The target is a bacterial DUF4411 family protein.

Target sequence: MYCIDTSSLIHCWRRDYPPDVFASLWENIDILIDNNTLFAPEEVLHELDRGGDDLYEWAKNRKSMFISSDYDIQIIVSDIVNRHPKFLPETSYTGVWADPYVVALAYNCEAYVITGEKRVGPNAKQLKIPNICDFYNIECVNVLEMIRHQRWSF

Starting minibinder sequence: SEEERAEYLREKAFHLKHGIVVFYLPKLTDEEKKTSQFIAEQRRQGKIITEENIDQLEKIIERAKQ

Backbone model:
Amino acid sequence: MYCIDTSSLIHCWRRDYPPDVFASLWENIDILIDNNTLFAPEEVLHELDRGGDDLYEWAKNRKSMFISSDYDIQIIVSDIVNRHPKFLPETSYTGVWADPYVVALAYNCEAYVITGEKRVGPNAKQLKIPNICDFYNIECVNVLEMIRHQRWSF
Amino acid sequence: SEEERAEYLREKAFHLKHGIVVFYLPKLTDEEKKTSQFIAEQRRQGKIITEENIDQLEKIIERAKQ
Repeated sequence: MYCIDTSSLIHCWRRDYPPDVFASLWENIDILIDNNTLFAPEEVLHELDRGGDDLYEWAKNRKSMFISSDYDIQIIVSDIVNRHPKFLPETSYTGVWADPYVVALAYNCEAYVITGEKRVGPNAKQLKIPNICDFYNIECVNVLEMIRHQRWSF
Repeated sequence: SEEERAEYLREKAFHLKHGIVVFYLPKLTDEEKKTSQFIAEQRRQGKIITEENIDQLEKIIERAKQ
């Protein structure tokens, strides 16, 4: 099972694997969504709303992919942000921030996290998703590593 | 419309719940946690979110900011 972060969806759609070139990849993604193997917290859907492109429309047609957090997940989110204040955005001004929900949902479901983020060292101002995943013994993969796990060829 | 208002309240509850979970949960009293949990679960189940529910969440946040 895979829990995907917002930036991975955005980069996959716009930069790395745009669907006009990689249609079969997105068909395989749809199979994983339909089988409940690929998902994200509902907060990822809300972050996509800010993008203003076709990806948000694609996501709105796949609401089953986006999981509403129950209380157990909310407790894990609270634990993450309170134990790791450097994970919070430096200017957490407004709106929905999905990253702790991605990690919390993956922990609760024993899923991989799909992220393109890289671990940062102890002197960094901001922790990244892989740093938090290490604390919770969650394995992170990027989109290409997921493709290789699934043995997809295009 | 009534449908547009209902969706507005559901989205507002989502944003208020997000703020509570990320910023305020440890500061809440046990009663405030129960209220927040109940409203979040009602929304998650697709049940109606009322103006009173929104007022309760806003009061929880306002007290927790103090």

All structures and binding effects described here are computational predictions, with no experimental measurement behind them.

Following K65->E in the binder's third helix, the complex with the target is predicted to be less stable. Neither lysine nor glutamate keeps a steady contact with the target, so the contacts do not explain this step. The starting design remains the parent, the best design so far and the basis for the next mutation.

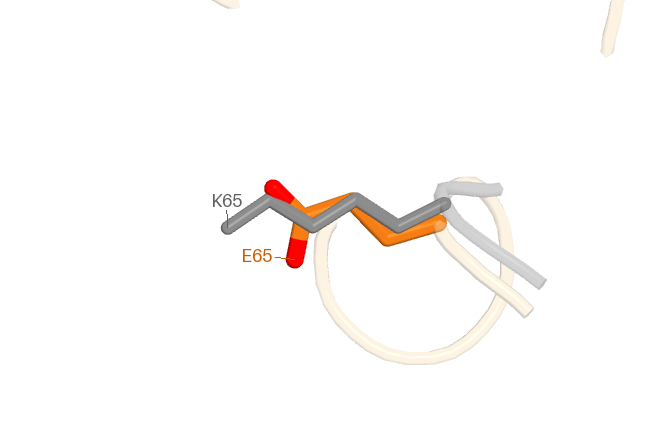
K65->E has no target residue near enough to draw; close-ups show the old side chain in gray, the new in orange and target residues in blue. Throughout, dashed lines are the polar contacts of just the one model drawn; only those that persist from model to model count as bonds in the text.

Should H18->W be made in the first helix, predicted recognition of the target deteriorates sharply. The histidine nestles against target V96, W97 and Y101 and hydrogen-bonds to the backbone of W97, whereas tryptophan rests on target Q74. The binder shifts, forming new contacts with target D49 and E42, but its E11 loses target H46 and its F14 loses target E42 and E43. The larger ring probably cannot fit where histidine makes its bond.

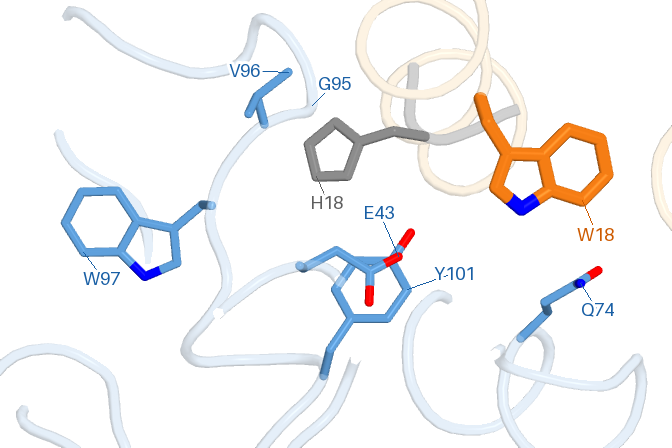
H18->W is shown with target Q74, V96, W97 and Y101.

The sequence containing R44->K, in the second helix, is expected to bind more loosely than the parent. Arginine lies against target S68 and D70, while lysine retains only S68, and a new hydrogen bond from binder Q37 to target Q74 does not compensate. Since the charge is preserved, arginine's reach and flat guanidinium group seem to matter.

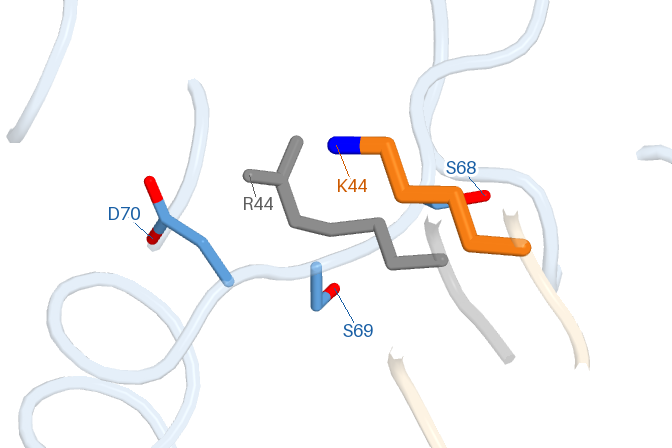
R44->K is shown with target S68, S69 and D70.

The binder bearing E11->A/L25->E/Q37->E is predicted to stick to the target far worse than the parent. In the parent, E11 hydrogen-bonds to target H46, L25 leans on target S78, and Q37, in the second helix, meets target Y71. The variant cannot be placed reliably. Removing a hydrogen-bonding group and adding negative charge at the interface could both hurt, but their effects cannot be separated.

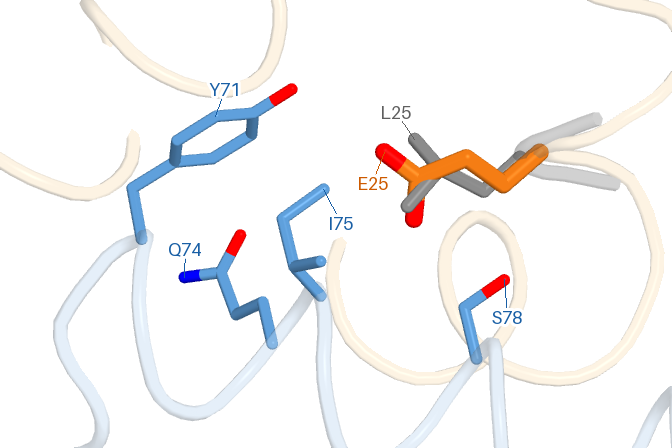
L25->E, overlaid on the parent's pose, is shown with target Y71, Q74, I75 and S78.

F14->Q yields a binder modelled to grip the target much less firmly than the parent. The phenylalanine, in the first helix, spreads across target E42, E43, H46 and V96, and with glutamine no dependable binding arrangement emerges. A flexible amide is presumably a poor substitute for a broad, nonpolar ring.

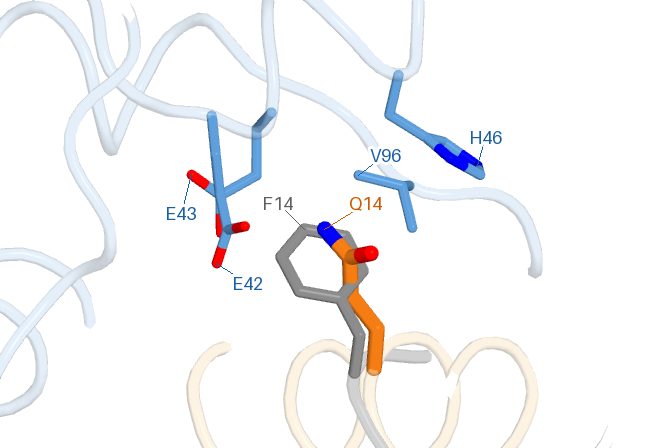
F14->Q is shown with target E42, E43, H46 and V96.

If R44->M is engineered into the binder, the target is expected to find it a looser partner. Like lysine, methionine keeps target S68 and gives up D70. The binder also moves: its Y8 and H15 gain hydrogen bonds, but its F14 leaves target E42 and E43, and its E11 trades the bond to target H46 for a position near the like-charged E42. Length alone apparently cannot replace arginine.

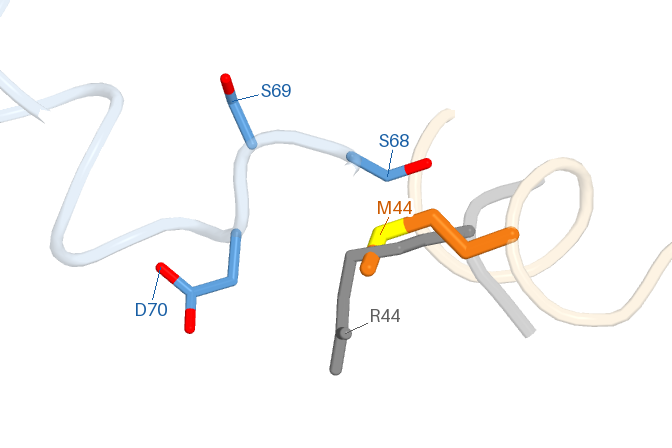
R44->M is shown with target S68, S69 and D70.

Following E11->D/P26->Y/R44->Y, the computed complex is less stable than the parent's. The shorter aspartate only grazes target H46, Y26 settles against target N82, which proline merely brushed, and Y44 holds target S68 without D70. The binder slides, bringing its Y8 to target D49 and pulling its F14 off target E42, E43 and H46. The loss of D70 echoes the earlier substitutions of R44, although no single mutation can be blamed.

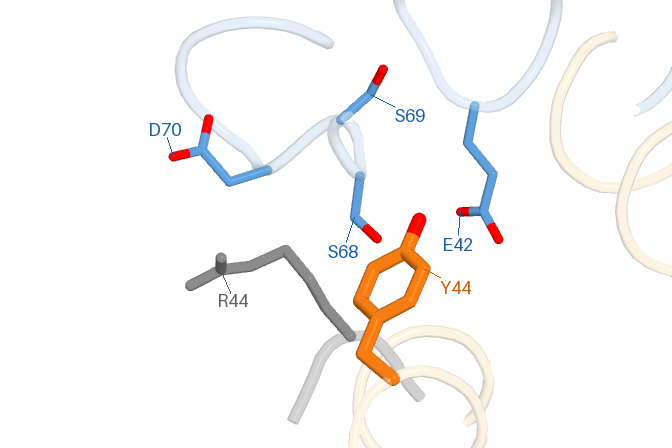
R44->Y is shown with target E42, S68, S69 and D70.

Should V22->W be made in the first helix, recognition of the target is predicted to decline steeply. Valine only skims target V77, V81, L88 and Y101, which might suggest spare room, yet the tryptophan variant finds no convincing placement. This largely hydrophobic recess is probably too small for an indole ring.

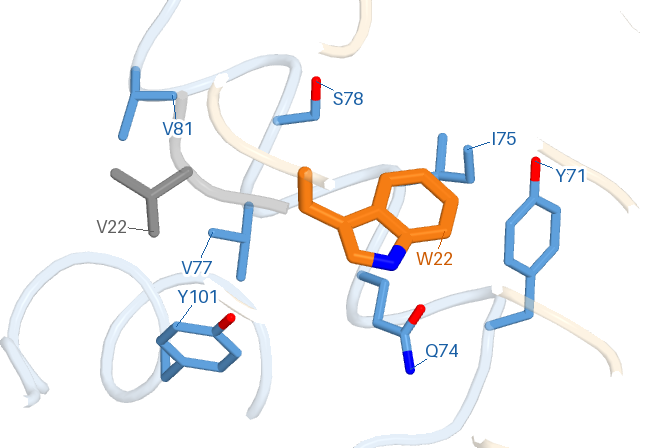
V22->W, overlaid on the parent's pose, is shown with target V77, S78, V81 and Y101.

The sequence containing F14->M is computed to bind more loosely than the parent. Methionine maintains contact with target E42 and H46 but lets go of E43 and V96. Its hydrophobicity may explain why it fares better than glutamine, while its narrow chain covers less than the ring does.

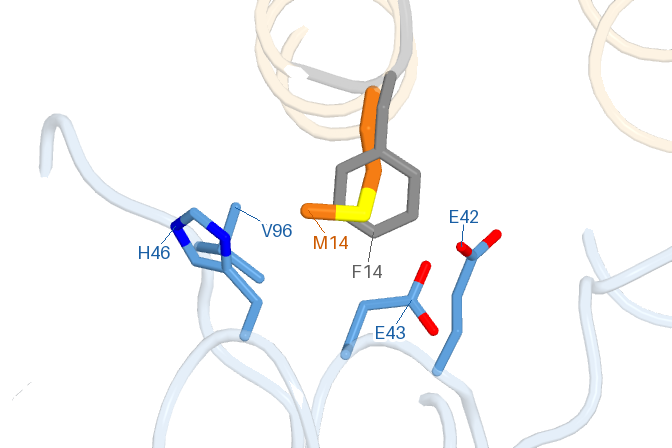
F14->M is shown with target E42, E43, H46 and V96.

The binder bearing F14->L/V21->I/R44->H is expected to hold the target far less well than the parent. The step alters the ring at 14, the valine resting on target Q74 and V77, and the arginine beside target S68 and D70. Its position on the target is too uncertain to assign new contacts or apportion the loss.

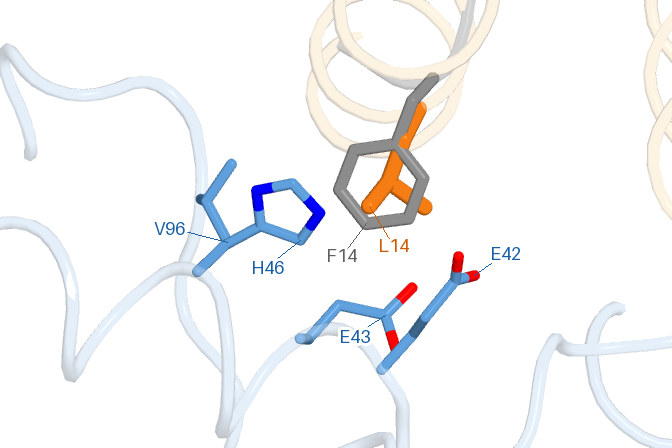
F14->L is shown with target E42, E43, H46 and V96.

K12->V/K17->Q/I61->V yields a binder predicted to grip the target more firmly, and it becomes the new parent. Positions 12, in the first helix, and 61, in the third, have no lasting target contact before or after. K17 forms a salt bridge with target E43, which Q17 surrenders without finding a steady replacement at this stage. The bridge is thus dispensable in this combination, but the contacts neither explain the gain nor single out a mutation.

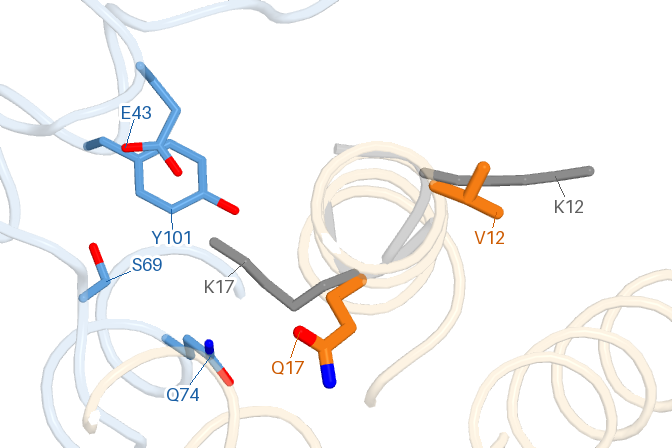
K17->Q and K12->V are shown with target E43, S69, Q74 and Y101.

If V21->L is engineered into this new parent, the target is expected to find it a much looser partner. Leucine keeps valine's contacts with target Q74 and V77 and also reaches Y101, but binder L25, one helical turn away, loses target S78. The longer side chain may prop the helix away from the surface.

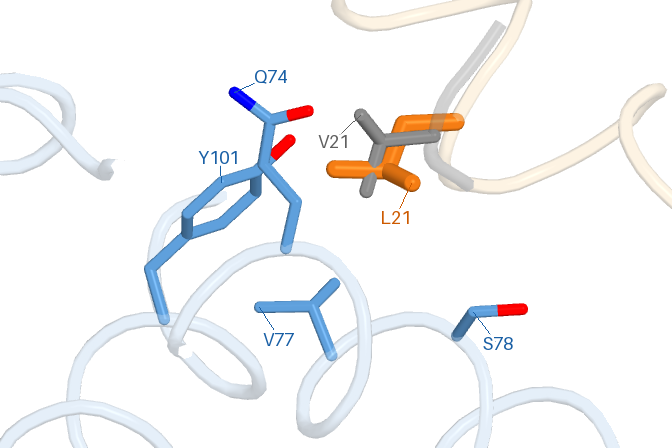
V21->L is shown with target Q74, V77, S78 and Y101.

Following F14->N, the modelled complex is far less stable. Phenylalanine's coverage of target E42, E43, H46 and V96 gives way to a binder with no trustworthy placement. As with glutamine, a polar amide appears unable to do the ring's work.

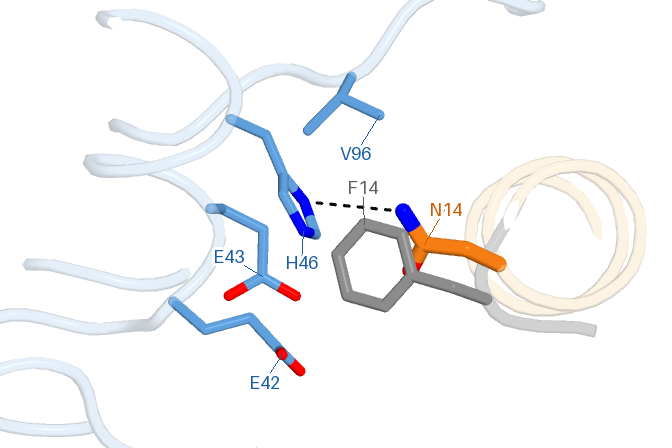
F14->N is shown with target E42, E43, H46 and V96.

Should P26->L be made in the first helix, predicted recognition worsens greatly. Proline lightly touches target S78 and N82. Leucine presses on N82, but binder V22 loses the contact it makes with target W97 in the current parent. Proline may shape the helix in a way that seats its neighbours, or the larger side chain may displace them.

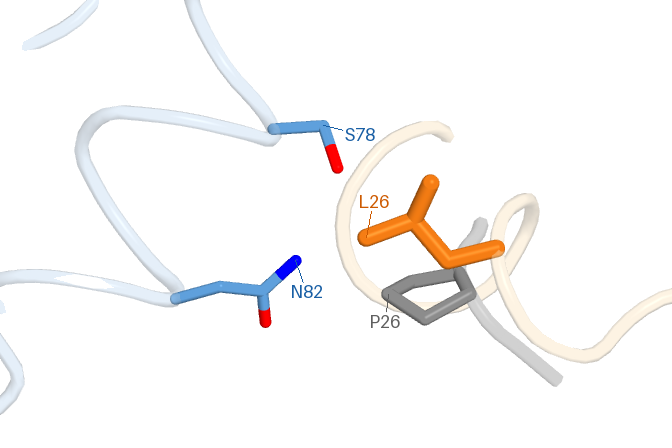
P26->L is shown with target S78 and N82.

The sequence containing H15->R, in the first helix, is predicted to bind more tightly and is carried forward as the parent. Histidine sits against target V96, whereas arginine hardly meets it, so direct contacts do not account for the improvement. Added positive charge near target acids such as E42 and E43 is one possible reason.

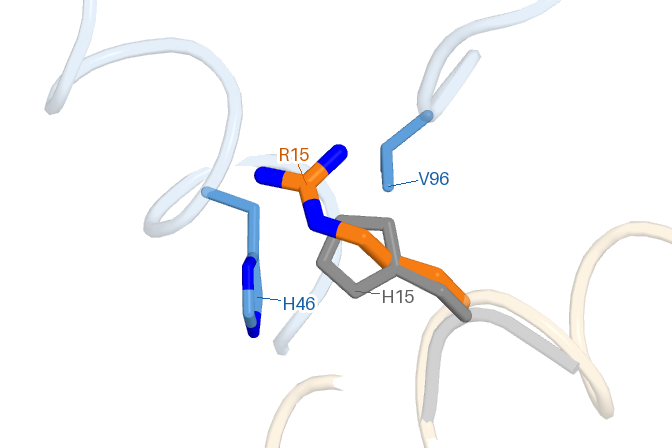
H15->R is shown with target H46 and V96.

The binder bearing V22->I is modelled to stick to the target better than the parent, which it replaces. Contact at this position moves from target W97 to Y101, and binder R15 now hydrogen-bonds to the backbone of target T94. One extra carbon plausibly fills the recess better while avoiding the crowding suspected with tryptophan.

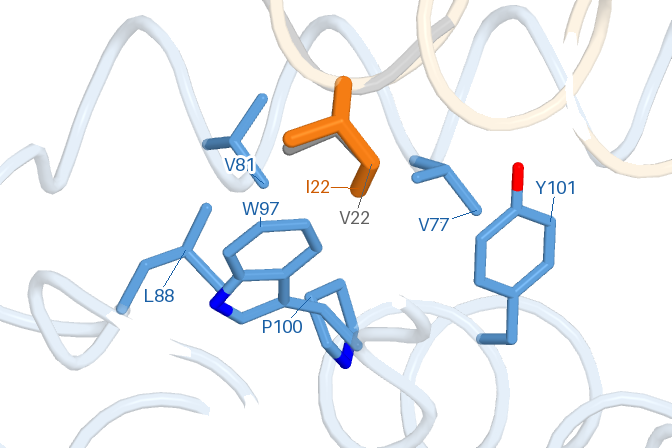
V22->I is shown with target V77, V81, L88, W97 and Y101.

F14->L/L25->I/Q37->I yields a binder expected to grip the target much less firmly than the parent. Of phenylalanine's partners, target E42, E43 and H46, leucine keeps only H46. I25 scarcely reaches target S78, although I37 still meets target Y71. Binder R15 also loses its bond to target T94, and binder F23 its contact with target W97. Reduced coverage at 14 fits the earlier steps but is not isolated here.

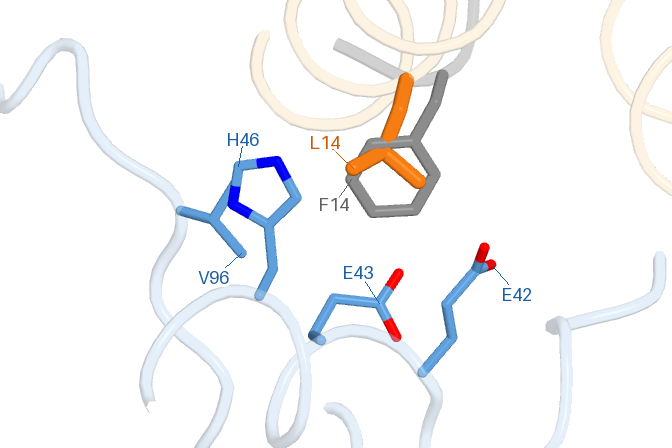
F14->L is shown with target E42, E43, H46 and V96.

The best design overall is the parent established by V22->I. It carries K12->V/H15->R/K17->Q/V22->I/I61->V and is predicted to bind far better than the starting design, with a confidently modelled interface in which its Q17 hydrogen-bonds to target Q74.

Final sequence: SEEERAEYLREVAFRLQHGIVIFYLPKLTDEEKKTSQFIAEQRRQGKIITEENIDQLEKIVERAKQ

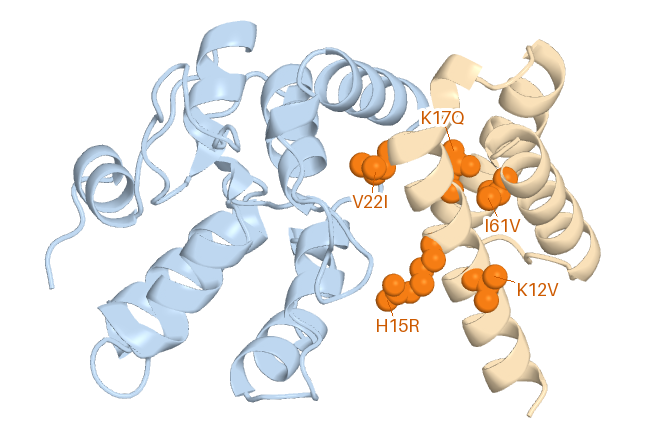
The final complex shows the target in pale blue, the binder in pale orange and the side chains that differ from the start as orange spheres.

The predictions favor a binder whose first helix fits the target closely. It needs a broad aromatic ring at F14, over target E42, E43 and H46, and a compact hydrogen-bonding ring at H18, among target V96, W97 and Y101. Small, branched hydrophobic side chains suit V21, against target Q74 and V77, and I22, against target Y101. Arginine is preferred at 15, near the target T94 backbone, and at 44, across target S68 and D70, and proline is best kept at 26. The supporting contacts, not tested individually, join binder E11 to target H46, Q17 to Q74, F23 to W97, L25 to S78, Q37 to Y71 and R43 to E42. The changes to avoid are polar or smaller residues at 14, tryptophan at 18 or 22, leucine at 21 or 26, and replacements at 44 that abandon target D70.